# Antibody design review: cytochrome b-c1 complex subunit 6

Target, eukaryotic cytochrome b-c1 complex subunit 6 (residues unprefixed): MAGEEPVDVMPQIREECKPKCADSFQKYEACVQRVAAKGVGACDGQYFDFLHCIDKCSVPKIFKHLK

Starting Fv (heavy chain H: and light chain L:, each numbered sequentially): VH: EVQLEESGGGLVTPGGSLRLSCAASGYTFSDYRMSWVRQTPEKRLEWVAFIDYAGIFKSYPDTVKGRFTISRDDAKNTLYLQMSSLQSEDTAMYYCTRNLLGFFDYWGRGTTLTVSS VL: QAVVTQESALTTSPGETVTLTCRSSTGAVTDDNFANWVQEKPDHLFTGLIGATSERMAGVPVRFSGSLIGGKAALTITGAQTEDEAIYFCALQIGRLWVFGGGTKLTVL

Modelled complex:
Amino acid sequence: MAGEEPVDVMPQIREECKPKCADSFQKYEACVQRVAAKGVGACDGQYFDFLHCIDKCSVPKIFKHLK
Amino acid sequence: EVQLEESGGGLVTPGGSLRLSCAASGYTFSDYRMSWVRQTPEKRLEWVAFIDYAGIFKSYPDTVKGRFTISRDDAKNTLYLQMSSLQSEDTAMYYCTRNLLGFFDYWGRGTTLTVSS
Amino acid sequence: QAVVTQESALTTSPGETVTLTCRSSTGAVTDDNFANWVQEKPDHLFTGLIGATSERMAGVPVRFSGSLIGGKAALTITGAQTEDEAIYFCALQIGRLWVFGGGTKLTVL
């Protein structure tokens, strides 16, 4: 763990962060269902919000693993 | 060493189409998000496309949405930008850049697109 | 549309400390903006330096540091070197977009 590159720990830390971002992920999933039902629209904004949440949670955890 | 090499730029007339490629090496390509960023003749940088590491999610600013499509082929370690309905405002040097947690950490050397009558 | 503003040019000398700033038209810059600093050298050589306000990217010299000062993102070069002469761009995530600043030309004399 010490001396690892950020990418080495990213998958595990993303999994740790997913529960904290459940609300933004649920909004994305709701958008996907809505677009599928109506045949119009896009969900790139909702997904971006989810990625933002994941990244915000992930950065301090990843850099704690690096010396 | 991480290396990113763009190709496919050229001269296109307004309304034309072009596909850019970015060959990646020196890292596990499938682990990273990727972006295209362009530098205009006025030296401004503009983000134009984002793709997640799974290739499922893509995003664009309104200025290019509907005209540009980012894609990736992880088996070939290659990022693409398909551009259509090109206008003079799209004239720029186009860079592929690797994204780590929303960081623009490594950049290619760029490929030039000129849109001119 | 959000505008990200940087000093157009700054001059420093080898060994001096210089600070570049990055301001948003939408309000104070915070950690939520994931401030990035990117260096451009001739010819079109772009290198990421800092992301998430203060985290140095791999291989970036420790003389480069990132922070928030007075509602702006800041890049500080402590003990500037002649090879630090470059154009420095900041990028902020504002809403769902990445917005780049106009770049600061740093001259080291």

All structures and binding outcomes here are computed predictions, not measurements.

## Variant 1

With H:p.Phe50Thr/H:p.Leu101His/L:p.Arg56Val, predicted binding is reduced relative to the starting design, the first baseline. Originally, framework-adjacent H:Phe50 of CDR-H2 rests against Leu51, H:Leu101 in CDR-H3 covers Val59 and Ile62, and L:Arg56 in CDR-L2 grazes Phe63. The variant has no reliable docked structure. Making two hydrophobic contact residues more polar is a plausible cause, though their effects cannot be separated.

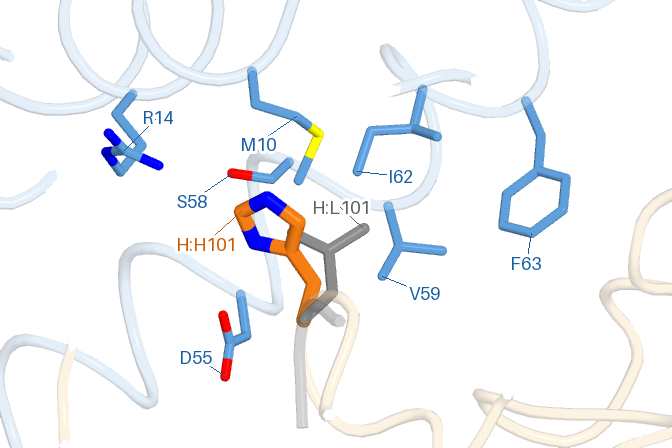
H:p.Leu101His near Met10, Arg14, Asp55, Ser58, Val59, Ile62 and Phe63, with the old side chain gray, the new one orange and target residues blue. In every panel, a dashed line is a polar contact in that particular model; a bond that most other predictions lack is treated as absent in the text.

## Variant 2

H:p.Arg33Leu/L:p.Phe34Met/L:p.Arg96Ser underperforms the baseline in silico. H:Arg33 in CDR-H1 pairs with Asp55, although it lies near the like-charged Arg14. L:Phe34 in CDR-L1 spans His52, Asp55 and Lys56, while L:Arg96 in CDR-L3 engages Gly45, Phe48 and Asp49. No dependable binding mode emerges once all three change, perhaps because salt bridges and an aromatic contact are given up together.

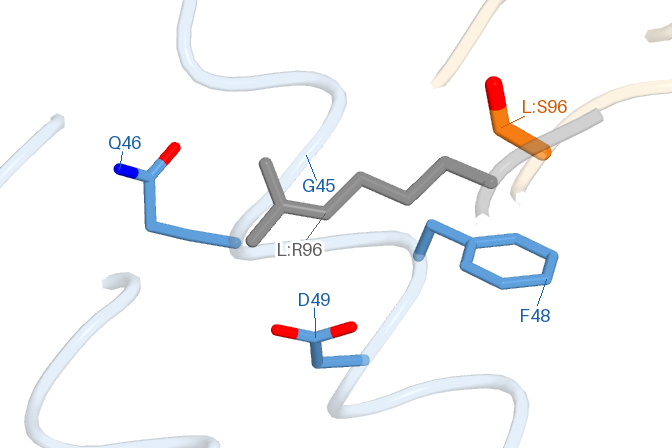
L:p.Arg96Ser beside Gly45, Gln46, Phe48 and Asp49.

## Variant 3

H:p.Phe103Ser is predicted to be harmful. This CDR-H3 phenylalanine lies against Val59 and Phe63, and with serine in its place the complex cannot be modelled with confidence. As the only mutation, it accounts for the loss. A small hydroxyl side chain probably leaves this nonpolar patch uncovered.

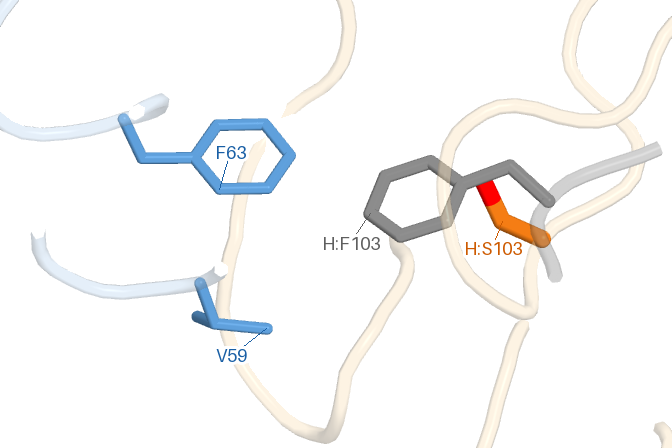
H:p.Phe103Ser with Val59 and Phe63.

## Variant 4

Predicted affinity rises sharply with H:p.Arg33His, which becomes the baseline. Histidine trades the salt bridge to Asp55 for a hydrogen bond and adds contact with Leu51. Nearby, H:Asp31 gains contact with Met10 and a backbone hydrogen bond to Arg14, and H:Asp52 reaches Leu51. H:Phe50 loses Leu51, and L:Arg96 leaves Gly45.

The likely advantage is a compact, mostly neutral ring that still engages Asp55 without placing a positive charge beside Arg14. Leucine, tried among other mutations in variant 2, also removes the charge but cannot offer that hydrogen bond.

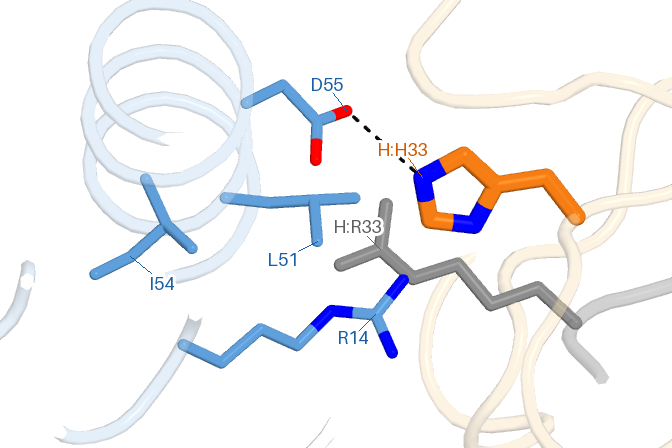
H:p.Arg33His among Arg14, Leu51, Ile54 and Asp55.

## Variant 5

Under H:p.His33Pro/H:p.Ile56Val/L:p.Gly95Pro, the modelled interface deteriorates badly. Proline at H:33 only brushes Arg14, giving up histidine's contacts with Leu51 and Asp55. The shorter H:Val56 in CDR-H2 no longer holds Tyr47, and L:Pro95 in CDR-L3 loses glycine's faint contact with Phe48. H:Asp31 also slips off Met10. Losing the histidine is a likely contributor, and either proline could distort its loop.

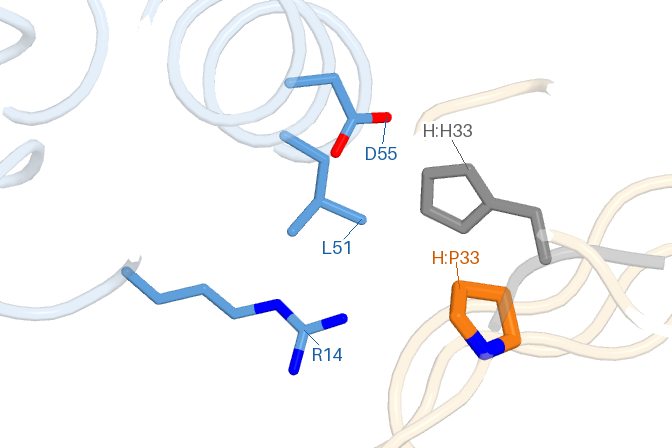
H:p.His33Pro with Arg14, Leu51 and Asp55.

## Variant 6

Predicted binding is greatly reduced by H:p.Ala54Phe/H:p.Phe57Tyr/L:p.Gln93Arg. In CDR-H2, H:Phe54 is as marginal to Tyr47 as alanine, and H:Tyr57 keeps phenylalanine's contacts with Asp44, Tyr47 and Phe48. L:Arg93 in CDR-L3 retains the hydrogen bond to His52 and adds Phe48. These local contacts do not explain the drop. The visible losses lie elsewhere, with H:Leu101 leaving Ser58 and Ile62, and L:Phe34 leaving Asp55.

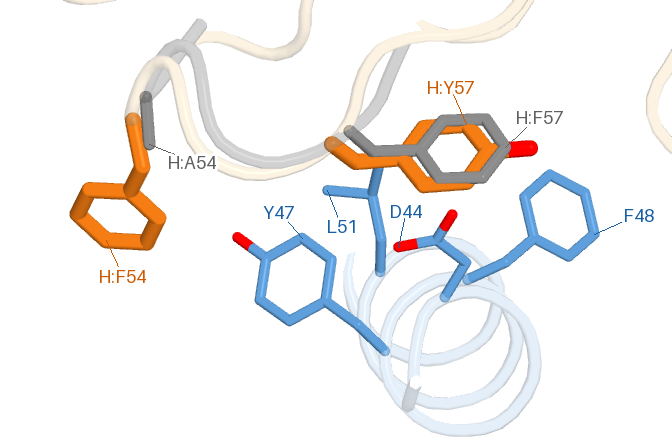
H:p.Phe57Tyr and H:p.Ala54Phe near Asp44, Tyr47, Phe48 and Leu51.

## Variant 7

H:p.Tyr53Arg/H:p.Phe57Leu/H:p.Leu100Trp underperforms by a wide margin in silico. H:Tyr53 in CDR-H2 lies against Arg14 and Leu51, whereas arginine loses Leu51 and brings a positive charge up to Arg14. The backbone hydrogen bond from H:Asp31 to Arg14 also disappears. H:Leu57 adds Leu51 to the contacts of phenylalanine, and H:Trp100 in CDR-H3 extends from Met10 to Pro6, Ile62 and Phe63. Charge repulsion may outweigh this broader coverage.

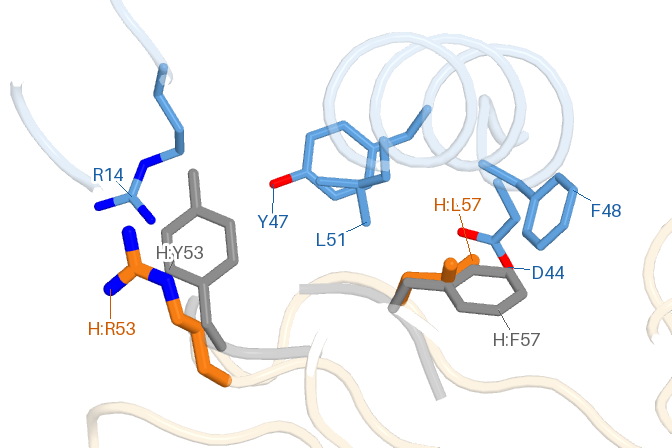
H:p.Phe57Leu and H:p.Tyr53Arg with Arg14, Asp44, Tyr47, Phe48 and Leu51.

## Variant 8

With H:p.Ile56Ser/H:p.Leu101Asp/L:p.Arg56Glu, predicted affinity falls steeply. H:Ser56 still meets Tyr47, and L:Glu56 remains at the fringe of Phe63. The larger change is at H:101, where leucine covers Met10, Asp55, Ser58, Val59 and Ile62. Aspartate forms a salt bridge with Arg14 and a hydrogen bond to Ser58, but abandons Met10 and Val59 and sits near the like-charged Asp55. The new bonds probably cannot repay the cost of putting a carboxylate in this partly hydrophobic site.

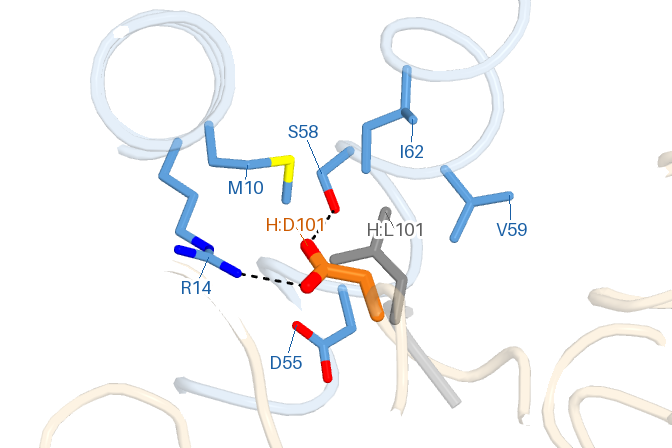
H:p.Leu101Asp amid Met10, Arg14, Asp55, Ser58, Val59 and Ile62.

## Variant 9

H:p.His33Asp/H:p.Tyr53Asp/H:p.Phe57Ile is predicted to be very harmful. Neither aspartate holds a stable contact, so the histidine and tyrosine interactions with Arg14, Leu51 and Asp55 vanish. H:Ile57 keeps Tyr47 but loses Asp44 and Phe48. H:Asp31 lets go of Met10 and Arg14, and H:Asp52 loses its hydrogen bond to Tyr47. Replacing three rings at once appears to loosen both CDR-H1 and CDR-H2 from the target.

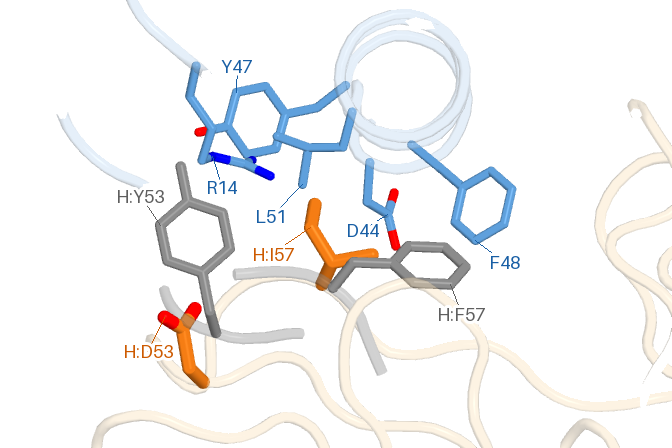
H:p.Phe57Ile and H:p.Tyr53Asp near Arg14, Asp44, Tyr47, Phe48 and Leu51.

## Variant 10

The modelled interface deteriorates with H:p.Asp31Leu/H:p.Ile56Glu/L:p.Ala52Phe. H:Leu31 removes a like-charge approach to Asp8 and adds Val7, while keeping Met10, Pro11 and the backbone bond to Arg14. H:Glu56 still touches Tyr47. In CDR-L2, L:Phe52 extends alanine's contact with Val59 to Lys56, as L:Glu55 loses Val59. The contacts give no clear cause, although crowding at L:52 or the new charge beside Tyr47 could contribute.

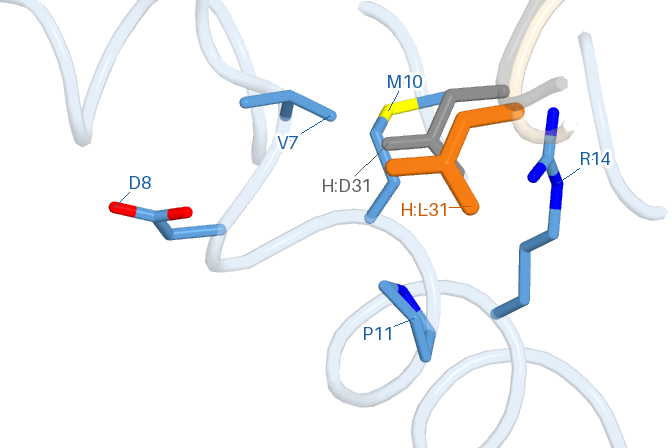
H:p.Asp31Leu with Val7, Asp8, Met10, Pro11 and Arg14.

## Variant 11

For H:p.Asp52Ser/H:p.Leu100Val/L:p.Arg96Ser, predicted binding is strongly reduced. In the baseline, H:Asp52 in CDR-H2 hydrogen-bonds to Tyr47 and touches Leu51, H:Leu100 meets Met10, and L:Arg96 pairs with Asp44 while lying against Phe48. All three side chains shrink, and no trustworthy complex results. Several parts of the interface may weaken together, so no single mutation can be blamed.

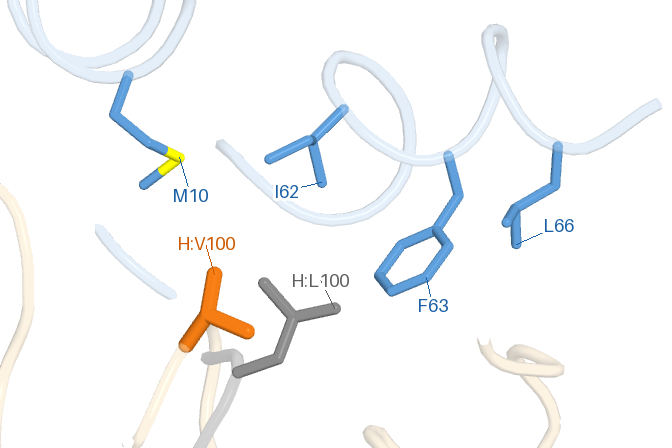
H:p.Leu100Val near Met10, Ile62, Phe63 and Leu66.

## Variant 12

H:p.Gly102Gln/L:p.Gln93Leu/L:p.Arg96Pro outperforms the baseline in silico, and all three mutations are carried forward. Glycine at H:102 in CDR-H3 has no lasting contact, whereas glutamine reaches Asp55 and hydrogen-bonds to it. L:Leu93 exchanges a hydrogen bond to His52 for contact with Phe48. L:Pro96 stays against Phe48 without the salt bridge to Asp44. L:Asp32 picks up His52, including a backbone hydrogen bond, while H:Asp52 and H:Tyr53 lose Leu51.

A neutral donor for Asp55 and nonpolar neighbours for Phe48 both make chemical sense, but their shares of the gain are unknown.

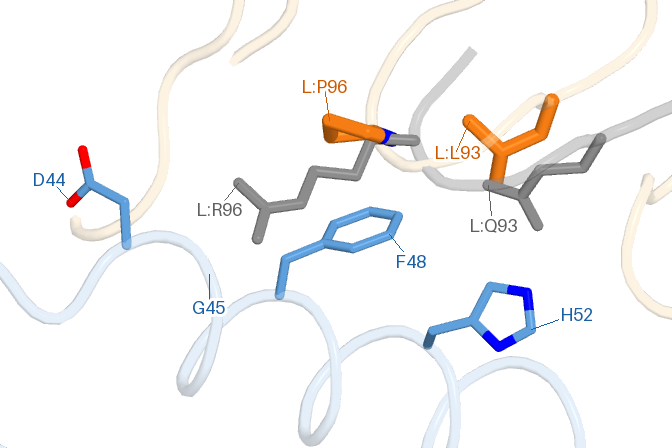
L:p.Arg96Pro and L:p.Gln93Leu with Asp44, Gly45, Phe48 and His52.

## Variant 13

With H:p.Ala54Leu/H:p.Leu101Phe/H:p.Phe103Ile, predicted binding is improved, and this becomes the baseline. H:Phe101 keeps leucine's contacts with Met10, Asp55, Ser58 and Val59 and also reaches Arg14 and Ile62. H:Ile103 still covers Val59 and Phe63, suggesting that the site needs hydrophobic bulk more than a ring. H:Leu54, like alanine, only skims Tyr47. H:Tyr32 gains Met10, and both H:Leu100 and L:Met57 gain Phe63. Fuller packing around CDR-H3 is the likeliest explanation, though no mutation is tested alone.

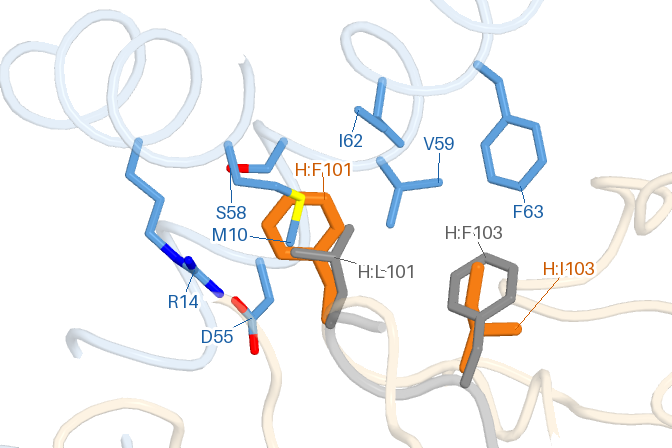
H:p.Leu101Phe and H:p.Phe103Ile against Met10, Arg14, Asp55, Ser58, Val59, Ile62 and Phe63.

## Variant 14

Predicted affinity falls with H:p.Asp31Tyr/H:p.Leu100Phe/L:p.Leu93Phe. Each ring reaches further than the residue it replaces: H:Tyr31 adds Val7 and Pro11, H:Phe100 adds Pro6 and Leu66, and L:Phe93 adds His52. However, H:Ile103 loses Val59, and L:Asp32 loses its contact and backbone bond with His52. The extra bulk may displace neighbours that already fit well.

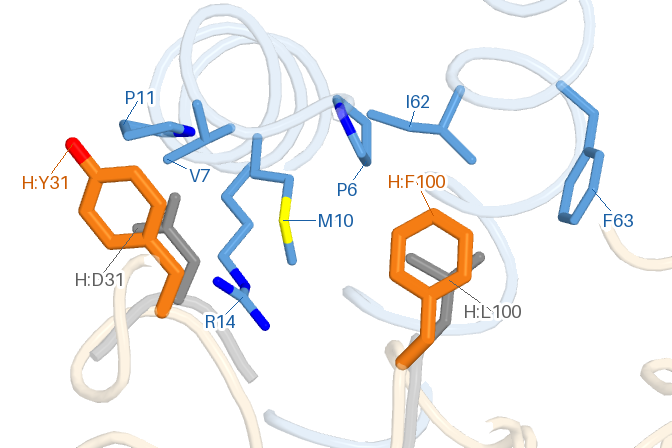
H:p.Leu100Phe and H:p.Asp31Tyr with Pro6, Val7, Met10, Pro11, Arg14, Ile62 and Phe63.

## Variant 15

The modelled interface deteriorates markedly under H:p.His33Glu/L:p.Leu93Tyr/L:p.Gly95Val. H:Glu33 forms a salt bridge with Arg14 but surrenders Leu51 and the hydrogen bond to Asp55. L:Tyr93 keeps Phe48, while L:Val95 loses glycine's slight contact there. H:Phe50 and H:Ser59 now meet Phe48, but H:Ile56 leaves Tyr47, H:Ile103 leaves Val59, and L:Asp32 loses its bond to His52. Pairing with Arg14 seems a poor substitute for what histidine provides, though the light-chain mutations may share the blame.

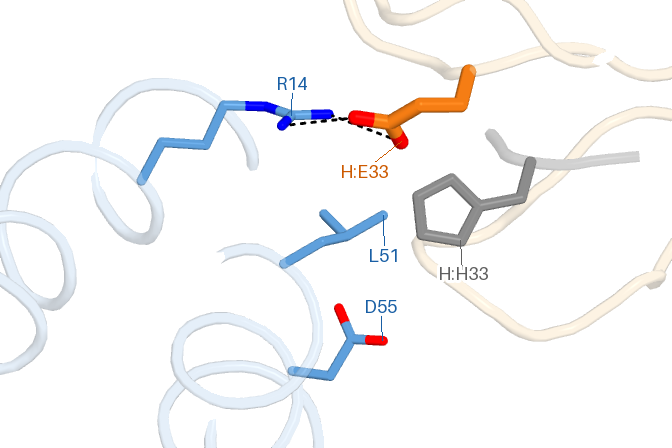
H:p.His33Glu with Arg14, Leu51 and Asp55.

## Variant 16

H:p.Asp31Val/H:p.Ile56Leu/L:p.Asp31Tyr leaves predicted binding essentially unchanged, and the baseline stays. H:Val31 keeps Met10 and the bond to Arg14, which comes from the backbone and so needs no particular side chain. Removing the charge near Asp8 brings no evident benefit. H:Leu56 meets Tyr47 as isoleucine does. In CDR-L1, aspartate at L:31 only grazes Lys56, and tyrosine finds no stable partner.

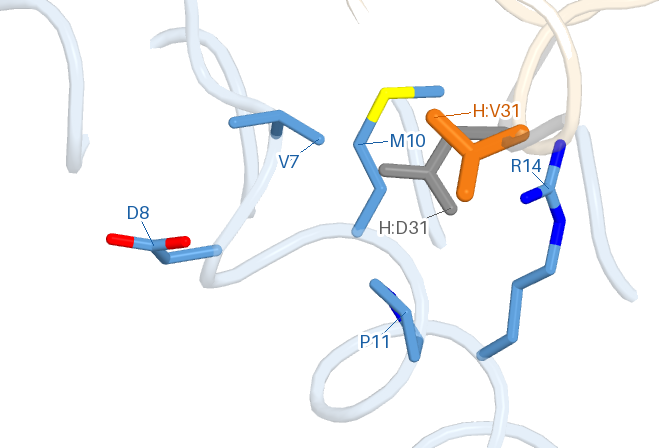
H:p.Asp31Val near Val7, Asp8, Met10, Pro11 and Arg14.

## Variant 17

L:p.Asp32Ala/L:p.Arg56Lys/L:p.Pro96Glu is predicted to be harmless but no better, so it is not adopted. L:Ala32 in CDR-L1 loses the salt bridge to Lys56 and the packing against His52, yet preserves the backbone hydrogen bond to His52. L:Lys56 remains peripheral to Phe63, and L:Glu96 touches Phe48 as proline does. The salt bridge appears dispensable, unless another mutation offsets its loss.

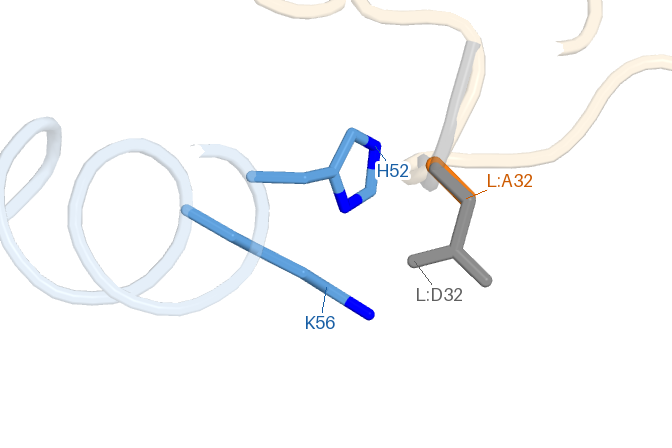
L:p.Asp32Ala beside His52 and Lys56.

## Variant 18

With H:p.Tyr53Ser/H:p.Leu54Tyr/L:p.Arg56Lys, predicted affinity holds about level, and the baseline is retained. H:Ser53 reduces tyrosine's contact with Arg14 to a light touch. H:Tyr54 brushes Arg14 as well as Tyr47, and L:Lys56 again only grazes Phe63. H:His33 loses Leu51 without an evident net penalty. The ring at H:53 therefore seems optional in this background, although its new neighbour may partly compensate.

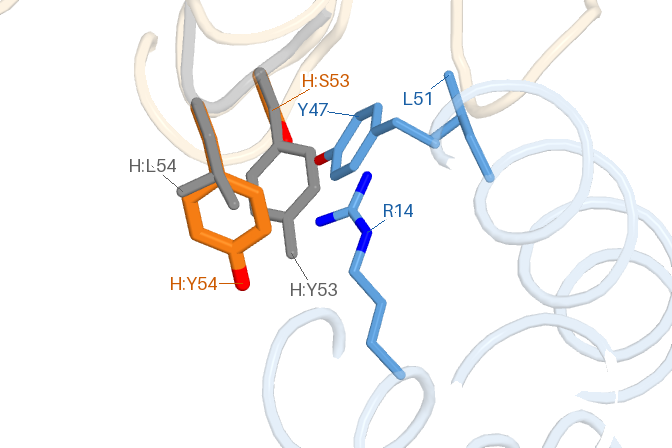
H:p.Tyr53Ser and H:p.Leu54Tyr with Arg14, Tyr47 and Leu51.

## Overall best design and what the target favors

Variant 13 is the best design, with a confidently modelled interface and much better predicted binding than the start. It carries H:p.Arg33His/H:p.Ala54Leu/H:p.Leu101Phe/H:p.Gly102Gln/H:p.Phe103Ile/L:p.Gln93Leu/L:p.Arg96Pro.

Final sequence: VH: EVQLEESGGGLVTPGGSLRLSCAASGYTFSDYHMSWVRQTPEKRLEWVAFIDYLGIFKSYPDTVKGRFTISRDDAKNTLYLQMSSLQSEDTAMYYCTRNLFQIFDYWGRGTTLTVSS VL: QAVVTQESALTTSPGETVTLTCRSSTGAVTDDNFANWVQEKPDHLFTGLIGATSERMAGVPVRFSGSLIGGKAALTITGAQTEDEAIYFCALLIGPLWVFGGGTKLTVL

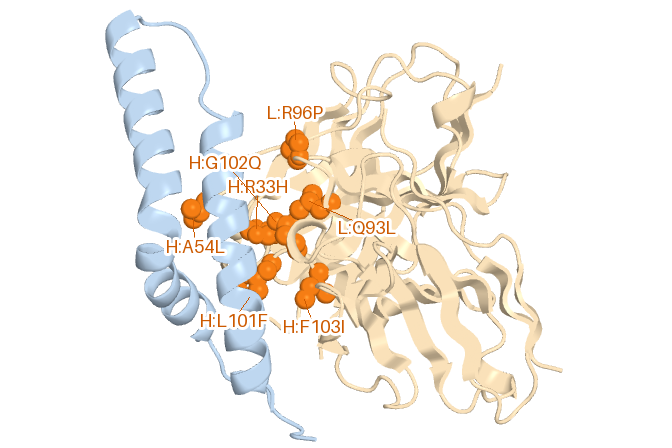
The whole final complex, with the target pale blue, the binder pale orange and side chains that differ from the start as orange spheres.

The predictions favor hydrophobic coverage of the helical surface formed by Met10, Val59, Ile62 and Phe63. CDR-H3 supplies it through leucine at H:100, phenylalanine at H:101 and isoleucine or phenylalanine at H:103. Serine at H:103 is harmful by itself in the models, and variants with histidine or aspartate at H:101 also underperform.

At Asp55, the predictions favor neutral hydrogen-bond partners. Histidine at H:33 is the best-supported choice, since it gives a large computed gain alone and every variant that replaces it fares far worse. Glutamine at H:102 engages the same aspartate, though its contribution is not isolated.

Around Tyr47 and Phe48, the favored arrangement is a hydrogen bond from H:Asp52, the ring of H:Phe57, a branched aliphatic residue at H:56 and leucine at L:93. L:Phe34 and the backbone of L:32 hold the neighbouring His52. This evidence comes from combined mutations and retained contacts, so it is less firm. There appears to be some freedom at H:31, H:53, H:54, L:31, L:56 and L:96, and in the side chain of L:32.

The predictions argue against positive charge beside Arg14, and equally against acids at H:33 or H:101 that pair with it at the expense of other contacts. They also discourage adding large rings at H:31, H:100 and L:93 together, because wider contact there comes with lower predicted affinity.